Biochemist: The site has an aspartate set among aromatic side chains, on a strand of our target, a bacterial limonene-1,2-epoxide hydrolase domain-containing protein.

The target sequence: MVKPVEIVESFLHALSEREMGVIMSFFNEESSWQNVPHPPPNGVQEIELMFSPIIRKSSKVQWDILSAAYVGNRAWLERIDRFWIDGAEYSVQCNGVFEFDLSKGKIMTVRDYVDLGEWRERLTLARLNE

Our starting antibody Fv: VH: EVQLVESGGGLVQPGGSLRLSCAASGFTFSDYWMNWVRQAPGKGLEWVGQIRSKEGGYTTHYAESVKGRFTISRDDSKNSLYLQMNSLKTEDTAVYYCARLNLDNGDSFDYWGQGTTVTVSS VL: DIVMTQTPLSLSVTPGQPASISCKSSQSVGAMYELYLFNWVLQKPGQSPQRLIYEATNRASGVPDRFSGSGSGTDFTLKISRVEAEDVGVYYCMQFLGPPTFGQGTKLEIK

In silico complex, binder last:
Amino acid sequence: MVKPVEIVESFLHALSEREMGVIMSFFNEESSWQNVPHPPPNGVQEIELMFSPIIRKSSKVQWDILSAAYVGNRAWLERIDRFWIDGAEYSVQCNGVFEFDLSKGKIMTVRDYVDLGEWRERLTLARLNE
Amino acid sequence: EVQLVESGGGLVQPGGSLRLSCAASGFTFSDYWMNWVRQAPGKGLEWVGQIRSKEGGYTTHYAESVKGRFTISRDDSKNSLYLQMNSLKTEDTAVYYCARLNLDNGDSFDYWGQGTTVTVSS
Amino acid sequence: DIVMTQTPLSLSVTPGQPASISCKSSQSVGAMYELYLFNWVLQKPGQSPQRLIYEATNRASGVPDRFSGSGSGTDFTLKISRVEAEDVGVYYCMQFLGPPTFGQGTKLEIK
Repeated sequence: MVKPVEIVESFLHALSEREMGVIMSFFNEESSWQNVPHPPPNGVQEIELMFSPIIRKSSKVQWDILSAAYVGNRAWLERIDRFWIDGAEYSVQCNGVFEFDLSKGKIMTVRDYVDLGEWRERLTLARLNE
Repeated sequence: EVQLVESGGGLVQPGGSLRLSCAASGFTFSDYWMNWVRQAPGKGLEWVGQIRSKEGGYTTHYAESVKGRFTISRDDSKNSLYLQMNSLKTEDTAVYYCARLNLDNGDSFDYWGQGTTVTVSS
Repeated sequence: DIVMTQTPLSLSVTPGQPASISCKSSQSVGAMYELYLFNWVLQKPGQSPQRLIYEATNRASGVPDRFSGSGSGTDFTLKISRVEAEDVGVYYCMQFLGPPTFGQGTKLEIK
């Protein structure tokens, strides 16, 4: 069995490498990734489509953990999700609740809480000077 | 002002080849991902493929219907986008548009050319 | 591929009356942080397509405020509060979450 912190660290590393196959290996057909309060994508294919646009746009990805709490098979991760698109850095501050299957080393549920208006504004400002 | 002008369309037999061009002006062409979209007579719009910007490594992506037969390229020094079409089929008959991808605000084609017509007929 | 299904495929409207076009996707078109990669495109008679609405709800530059987009997840709607003669054309929804795909188009005509 792996510890939750080990799953998180490996997942963040997979994101930083931008290897979609490795990123998707952390999910299975029972997995879901919810942007609260919206209905989540479920299963590997839908989660891959959720990730695909930002991964394909980015030349670099780095999700930084600001603070974390681990209890049982859960993690509460306060993070800054950083992306570099055409040389410009964008960041999204968010907080997520992660649940794991420790025997399989899989992420089973994510509930993300983020200010979507702030994220959209930062993307717009980065591109409007063109 | 942003302008996109396609050229190179014409009549070609099945199995033939054709090269389309799109001349861009009014913006920094090298900063943008560029796309080809086609429209068969009396039909809707179909995405053909994409080439990324210089910063995006000039990578290309294609619809399954054209993969292996069509090649997208660009020459940033000439502000030009190209579509090389090989092994043409009658179902490739369409008006071909070049379109600029706006990566801000949820991705969209913010400018389209006037289109150039390709007819594949025996 | 994500299938985009528009209803109706044809719409005949008296000038000054409202119009509504529905688009349903075969799966959610929300990316990370619930950014909807969903657009409406207008092709007027004899013209090339033009951007109308981006990110589901935002009007492109120069688009009149009688046009509004709404929806979330898999269900999206384009509304025209008062149809004018210049609104004639074919309206397409499209998505960018996966490889881009378009709806079948909705032809809007004036009665």

Structural biologist: Numbering runs sequentially along each chain, and the template is the best design so far. However plausible they sound, these structures and binding effects are computed, not measured.

Biochemist: Does changing light Leu97 to Trp enhance binding?

Structural biologist: No, predicted binding is greatly diminished. This CDR-L3 leucine rests against target Leu49 and Pro53. The larger ring may not fit this template, but the variant has no reliable pose to inspect.

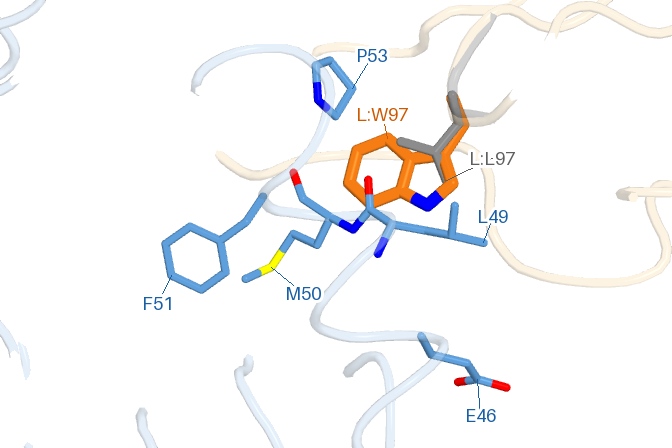
Light Leu97 (gray) to Trp (orange), laid onto the earlier pose, with target residues including Leu49 and Pro53 in blue. Here and below, any dashes link polar atoms that lie close in one sampled model; the discussion ignores those that don't recur across predictions.

Biochemist: Would light Met32 to Pro make the binder better?

Structural biologist: Probably not; it looks far worse, with no dependable placement. From CDR-L1, the methionine nestles against target Trp33, Met50, Phe51 and Trp63, and makes a backbone-to-backbone hydrogen bond with Met50. Proline lacks both its reach and its amide hydrogen, and either loss could matter.

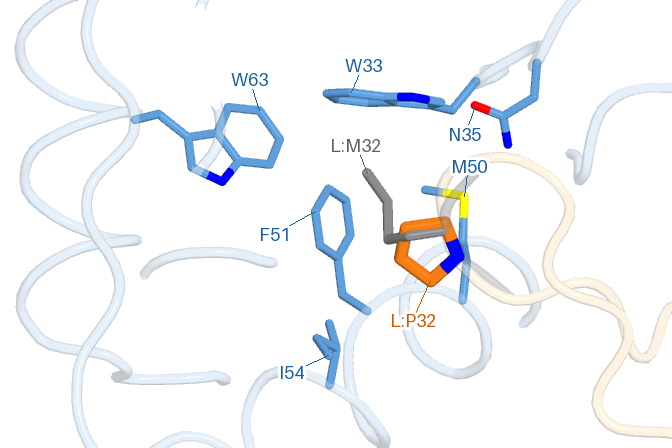
Light Met32 to Pro, with target Trp33, Met50, Phe51 and Trp63.

Biochemist: What's the verdict on light Gly30 to Val?

Structural biologist: Favourable: predicted binding improves, and this becomes the template. Neither residue keeps steady contact with the target. However, light Tyr33 now meets target Ile54, light Glu34 hydrogen-bonds to target His38, and light Phe96 touches target Arg56. The less flexible valine may steady CDR-L1.

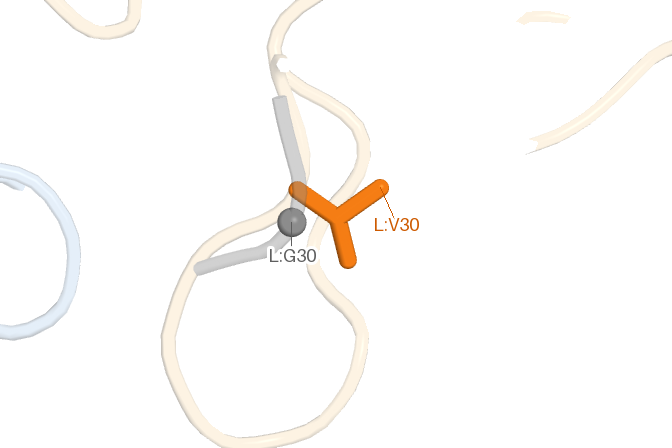
Light Gly30 to Val, with no target residue near enough to draw.

Biochemist: My budget only covers variants that improve binding. Does heavy Arg52 to Asp qualify?

Structural biologist: It doesn't; modelled binding is about flat, so arginine stays. This CDR-H2 residue only grazes target Arg56, and aspartate makes no lasting contact despite its complementary charge. Light Tyr33 gains a hydrogen bond to target Trp63, while light Phe96 and Leu97 lose their hold on target Arg56.

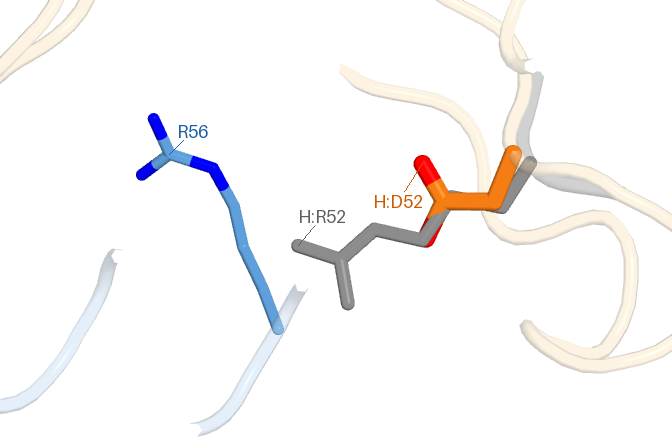
Heavy Arg52 to Asp, with target Arg56.

Biochemist: Would you keep light Leu37 to Trp or drop it?

Structural biologist: Drop it; predicted binding suffers. Tryptophan keeps leucine's contact with target Pro53 and adds Lys57. But although heavy Trp33 gains target Asp86, it leaves target Arg56, which also loses its salt bridge to heavy Asp107. Extra bulk in CDR-L1 may unsettle the neighbouring heavy loops.

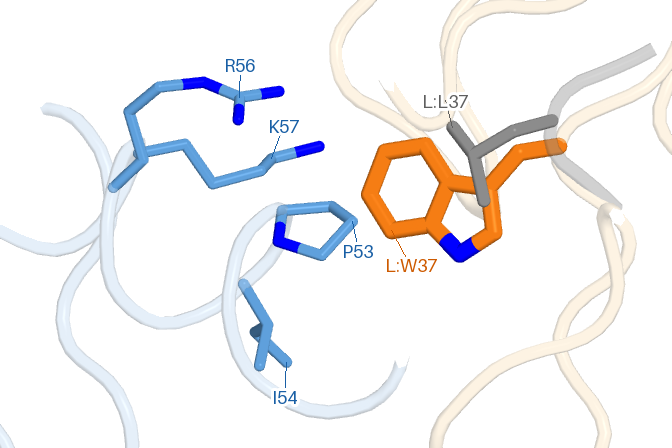
Light Leu37 to Trp, with target Pro53, Arg56 and Lys57.

Biochemist: Does heavy Asp104 to Tyr raise, lower or preserve binding?

Structural biologist: Lowers it, by prediction. Either residue lies against target Arg127 from CDR-H3, and tyrosine replaces a like-charge approach to target Asp86 with a hydrogen bond. That sounds helpful, but light Phe96 and Leu97 let go of target Arg56. The neutral heavy Arg52 change loses those contacts too, so they don't fully explain this.

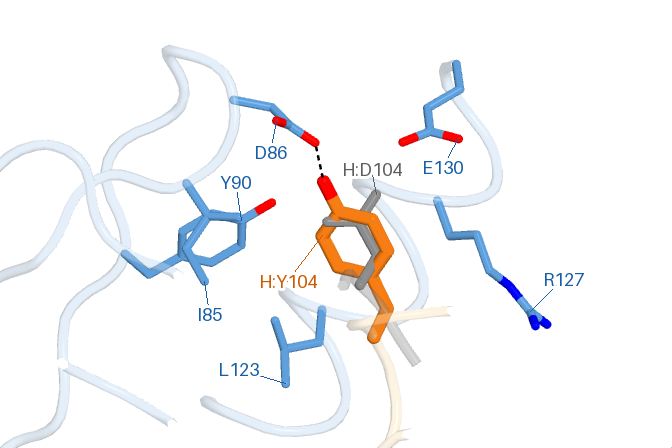
Heavy Asp104 to Tyr, with target Asp86 and Arg127.

Biochemist: Is binding enhanced by light Tyr33 to Asn?

Structural biologist: No, it is predicted to fall sharply, and no trustworthy pose emerges. This CDR-L1 tyrosine hydrogen-bonds to target Asp81, the aspartate you mentioned, and lies against target Ile54, Phe83, Val92 and Trp119. Asparagine is probably too short and polar to do both jobs.

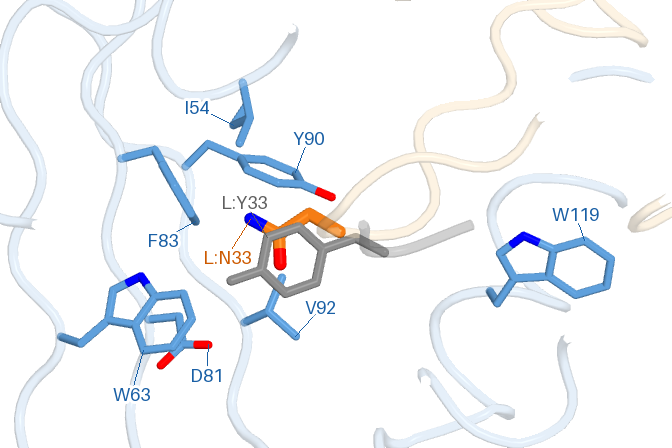
Light Tyr33 to Asn, with target Asp81, Phe83, Val92 and Trp119.

Biochemist: Would light Leu97 to Trp make the current template better?

Structural biologist: Probably, yes, and it is carried forward. Tryptophan retains leucine's contacts with target Leu49 and Pro53 and its backbone hydrogen bond to target Arg56. It also touches target Ser52 and hydrogen-bonds to the Leu49 backbone, which a leucine side chain cannot do. Heavy Trp33 and Ser53 gain hydrogen bonds to target Asp86, while heavy Trp33 and Asp107 release target Arg56.

Only light Val30 separates this variant from the earlier one with the same change, so the ring's value appears to depend on how CDR-L1 sits.

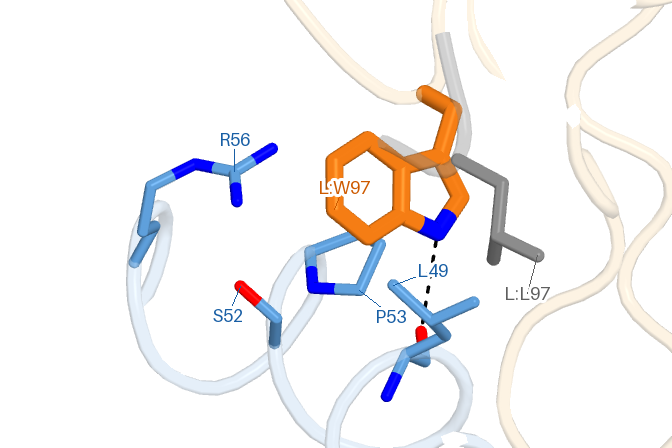
Light Leu97 to Trp, with target Leu49, Ser52, Pro53 and Arg56.

Biochemist: What's your verdict on light Gly98 to Leu?

Structural biologist: Unfavourable, with weaker predicted binding. This CDR-L3 glycine just brushes target Arg56. Leucine reaches target Gln45, Glu46 and Leu49, with a backbone hydrogen bond to Glu46, but the antibody sits differently, apparently to its cost.

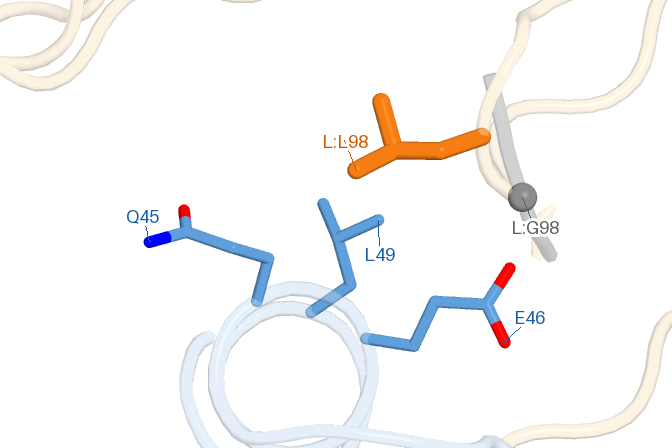
Light Gly98 to Leu, the old binder laid onto the new pose, with target Gln45, Glu46 and Leu49.

Biochemist: Does light Glu34 to Arg qualify for my budget?

Structural biologist: It doesn't; expected binding drops steeply, leaving no reliable pose. The CDR-L1 glutamate touches target His38 and Leu116, and its backbone hydrogen-bonds to target Arg120. A longer, positive side chain may be unwelcome near that arginine.

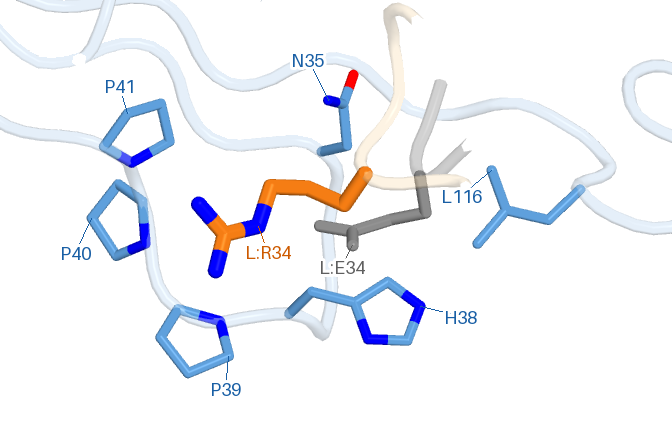
Light Glu34 to Arg, with target His38 and Leu116.

Biochemist: With light Trp97 in place, would you keep light Tyr33 to Asn or drop it?

Structural biologist: Drop it; predicted binding again suffers badly, and the placement is uncertain. Here tyrosine still bonds to target Asp81 and presses against Phe83 and Val92. The altered CDR-L3 seemingly cannot compensate for its removal.

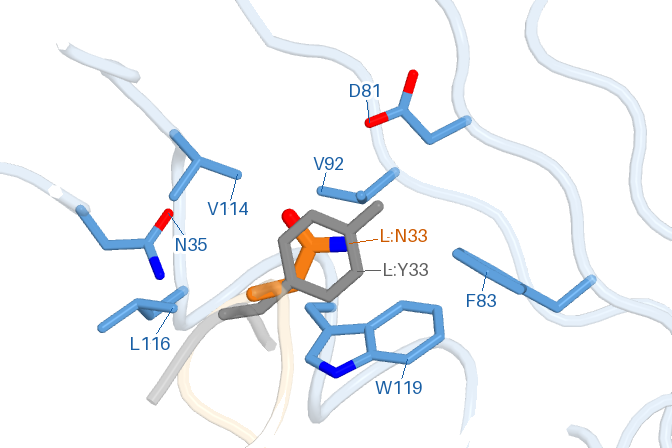
Light Tyr33 to Asn, with target Asp81, Phe83 and Val92.

Biochemist: Tell me whether light Gly98 to Asp raises, lowers or preserves binding.

Structural biologist: Lowers it greatly, in the prediction. Aspartate turns a glancing contact with target Arg56 into a salt bridge. Yet light Trp97 loses its backbone hydrogen bond to that arginine, and heavy Asp104 loses its bond to target Tyr90. The charge pair may come at the expense of fit.

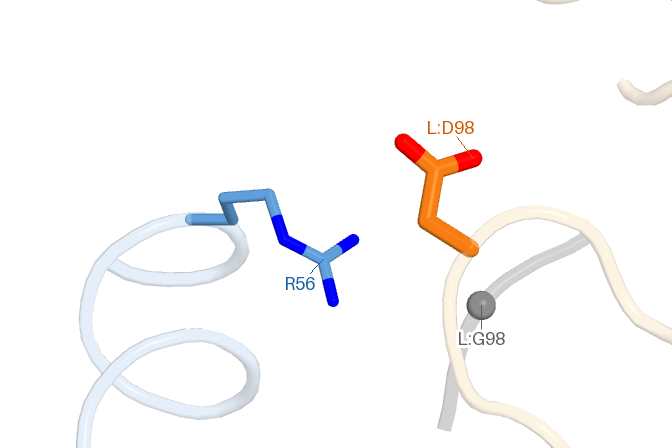
Light Gly98 to Asp, with target Arg56.

Biochemist: Is binding enhanced by light Gly98 to Ala?

Structural biologist: No, computed binding is much diminished. Alanine skims target Arg56 as glycine does. Heavy Asp104 trades its bond to target Tyr90 for contact with Leu123, and heavy Asp31 nears the like-charged target Glu130, which hardly explains so large a fall. Since leucine, aspartate and alanine all do worse, I infer that the loop needs glycine's backbone freedom.

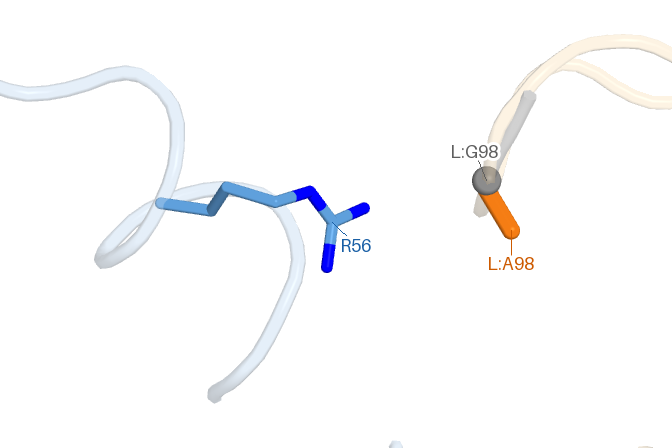
Light Gly98 to Ala, with target Arg56.

Biochemist: Would light Leu35 to Thr make the binder better?

Structural biologist: Probably, yes, so it joins the template. The CDR-L1 leucine has no consistent target contact, whereas threonine, small and hydroxyl-bearing, hydrogen-bonds to target Trp119. Heavy Asp104 also settles against target Leu123 and Thr124, which may contribute.

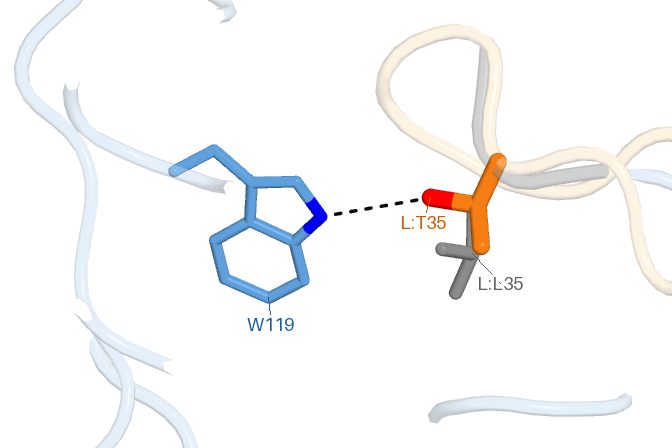
Light Leu35 to Thr, with target Trp119.

Biochemist: Which design ranks highest overall?

Structural biologist: The one carrying light Val30, Thr35 and Trp97, predicted to bind far better than the start.

Its sequence: VH: EVQLVESGGGLVQPGGSLRLSCAASGFTFSDYWMNWVRQAPGKGLEWVGQIRSKEGGYTTHYAESVKGRFTISRDDSKNSLYLQMNSLKTEDTAVYYCARLNLDNGDSFDYWGQGTTVTVSS VL: DIVMTQTPLSLSVTPGQPASISCKSSQSVVAMYETYLFNWVLQKPGQSPQRLIYEATNRASGVPDRFSGSGSGTDFTLKISRVEAEDVGVYYCMQFWGPPTFGQGTKLEIK

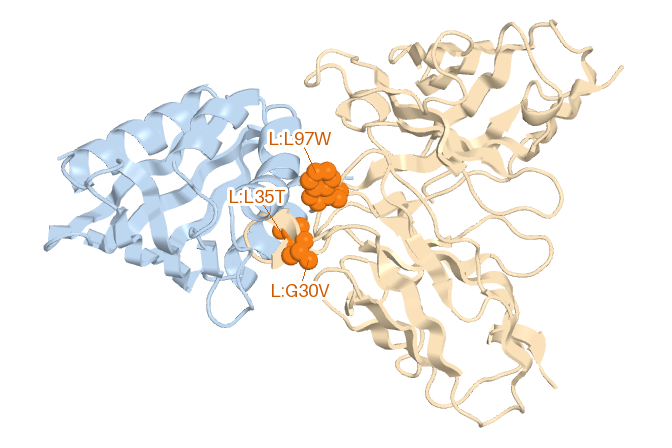
The final complex, target pale blue and binder pale orange, with light Val30, Thr35 and Trp97 as orange spheres.

Biochemist: So what does this target want from a binder?

Structural biologist: The predictions favour a CDR-L1 with a long hydrophobic residue at light 32 against target Met50, Phe51 and Trp63, and a hydrogen-bonding aromatic at light 33 for target Asp81. They prefer valine at light 30, a small polar residue at light 35 for target Trp119 and, given that valine, tryptophan at light 97 over target Leu49 and Pro53. Around these, light Glu55 and heavy Asp107 pair with target Arg120 and Lys57 respectively, while heavy Trp33 and Ser53 bond to target Asp86.

In the light chain, they argue against proline at 32, asparagine at 33, arginine at 34, tryptophan at 37 and replacing Gly98, even when the replacement adds contacts.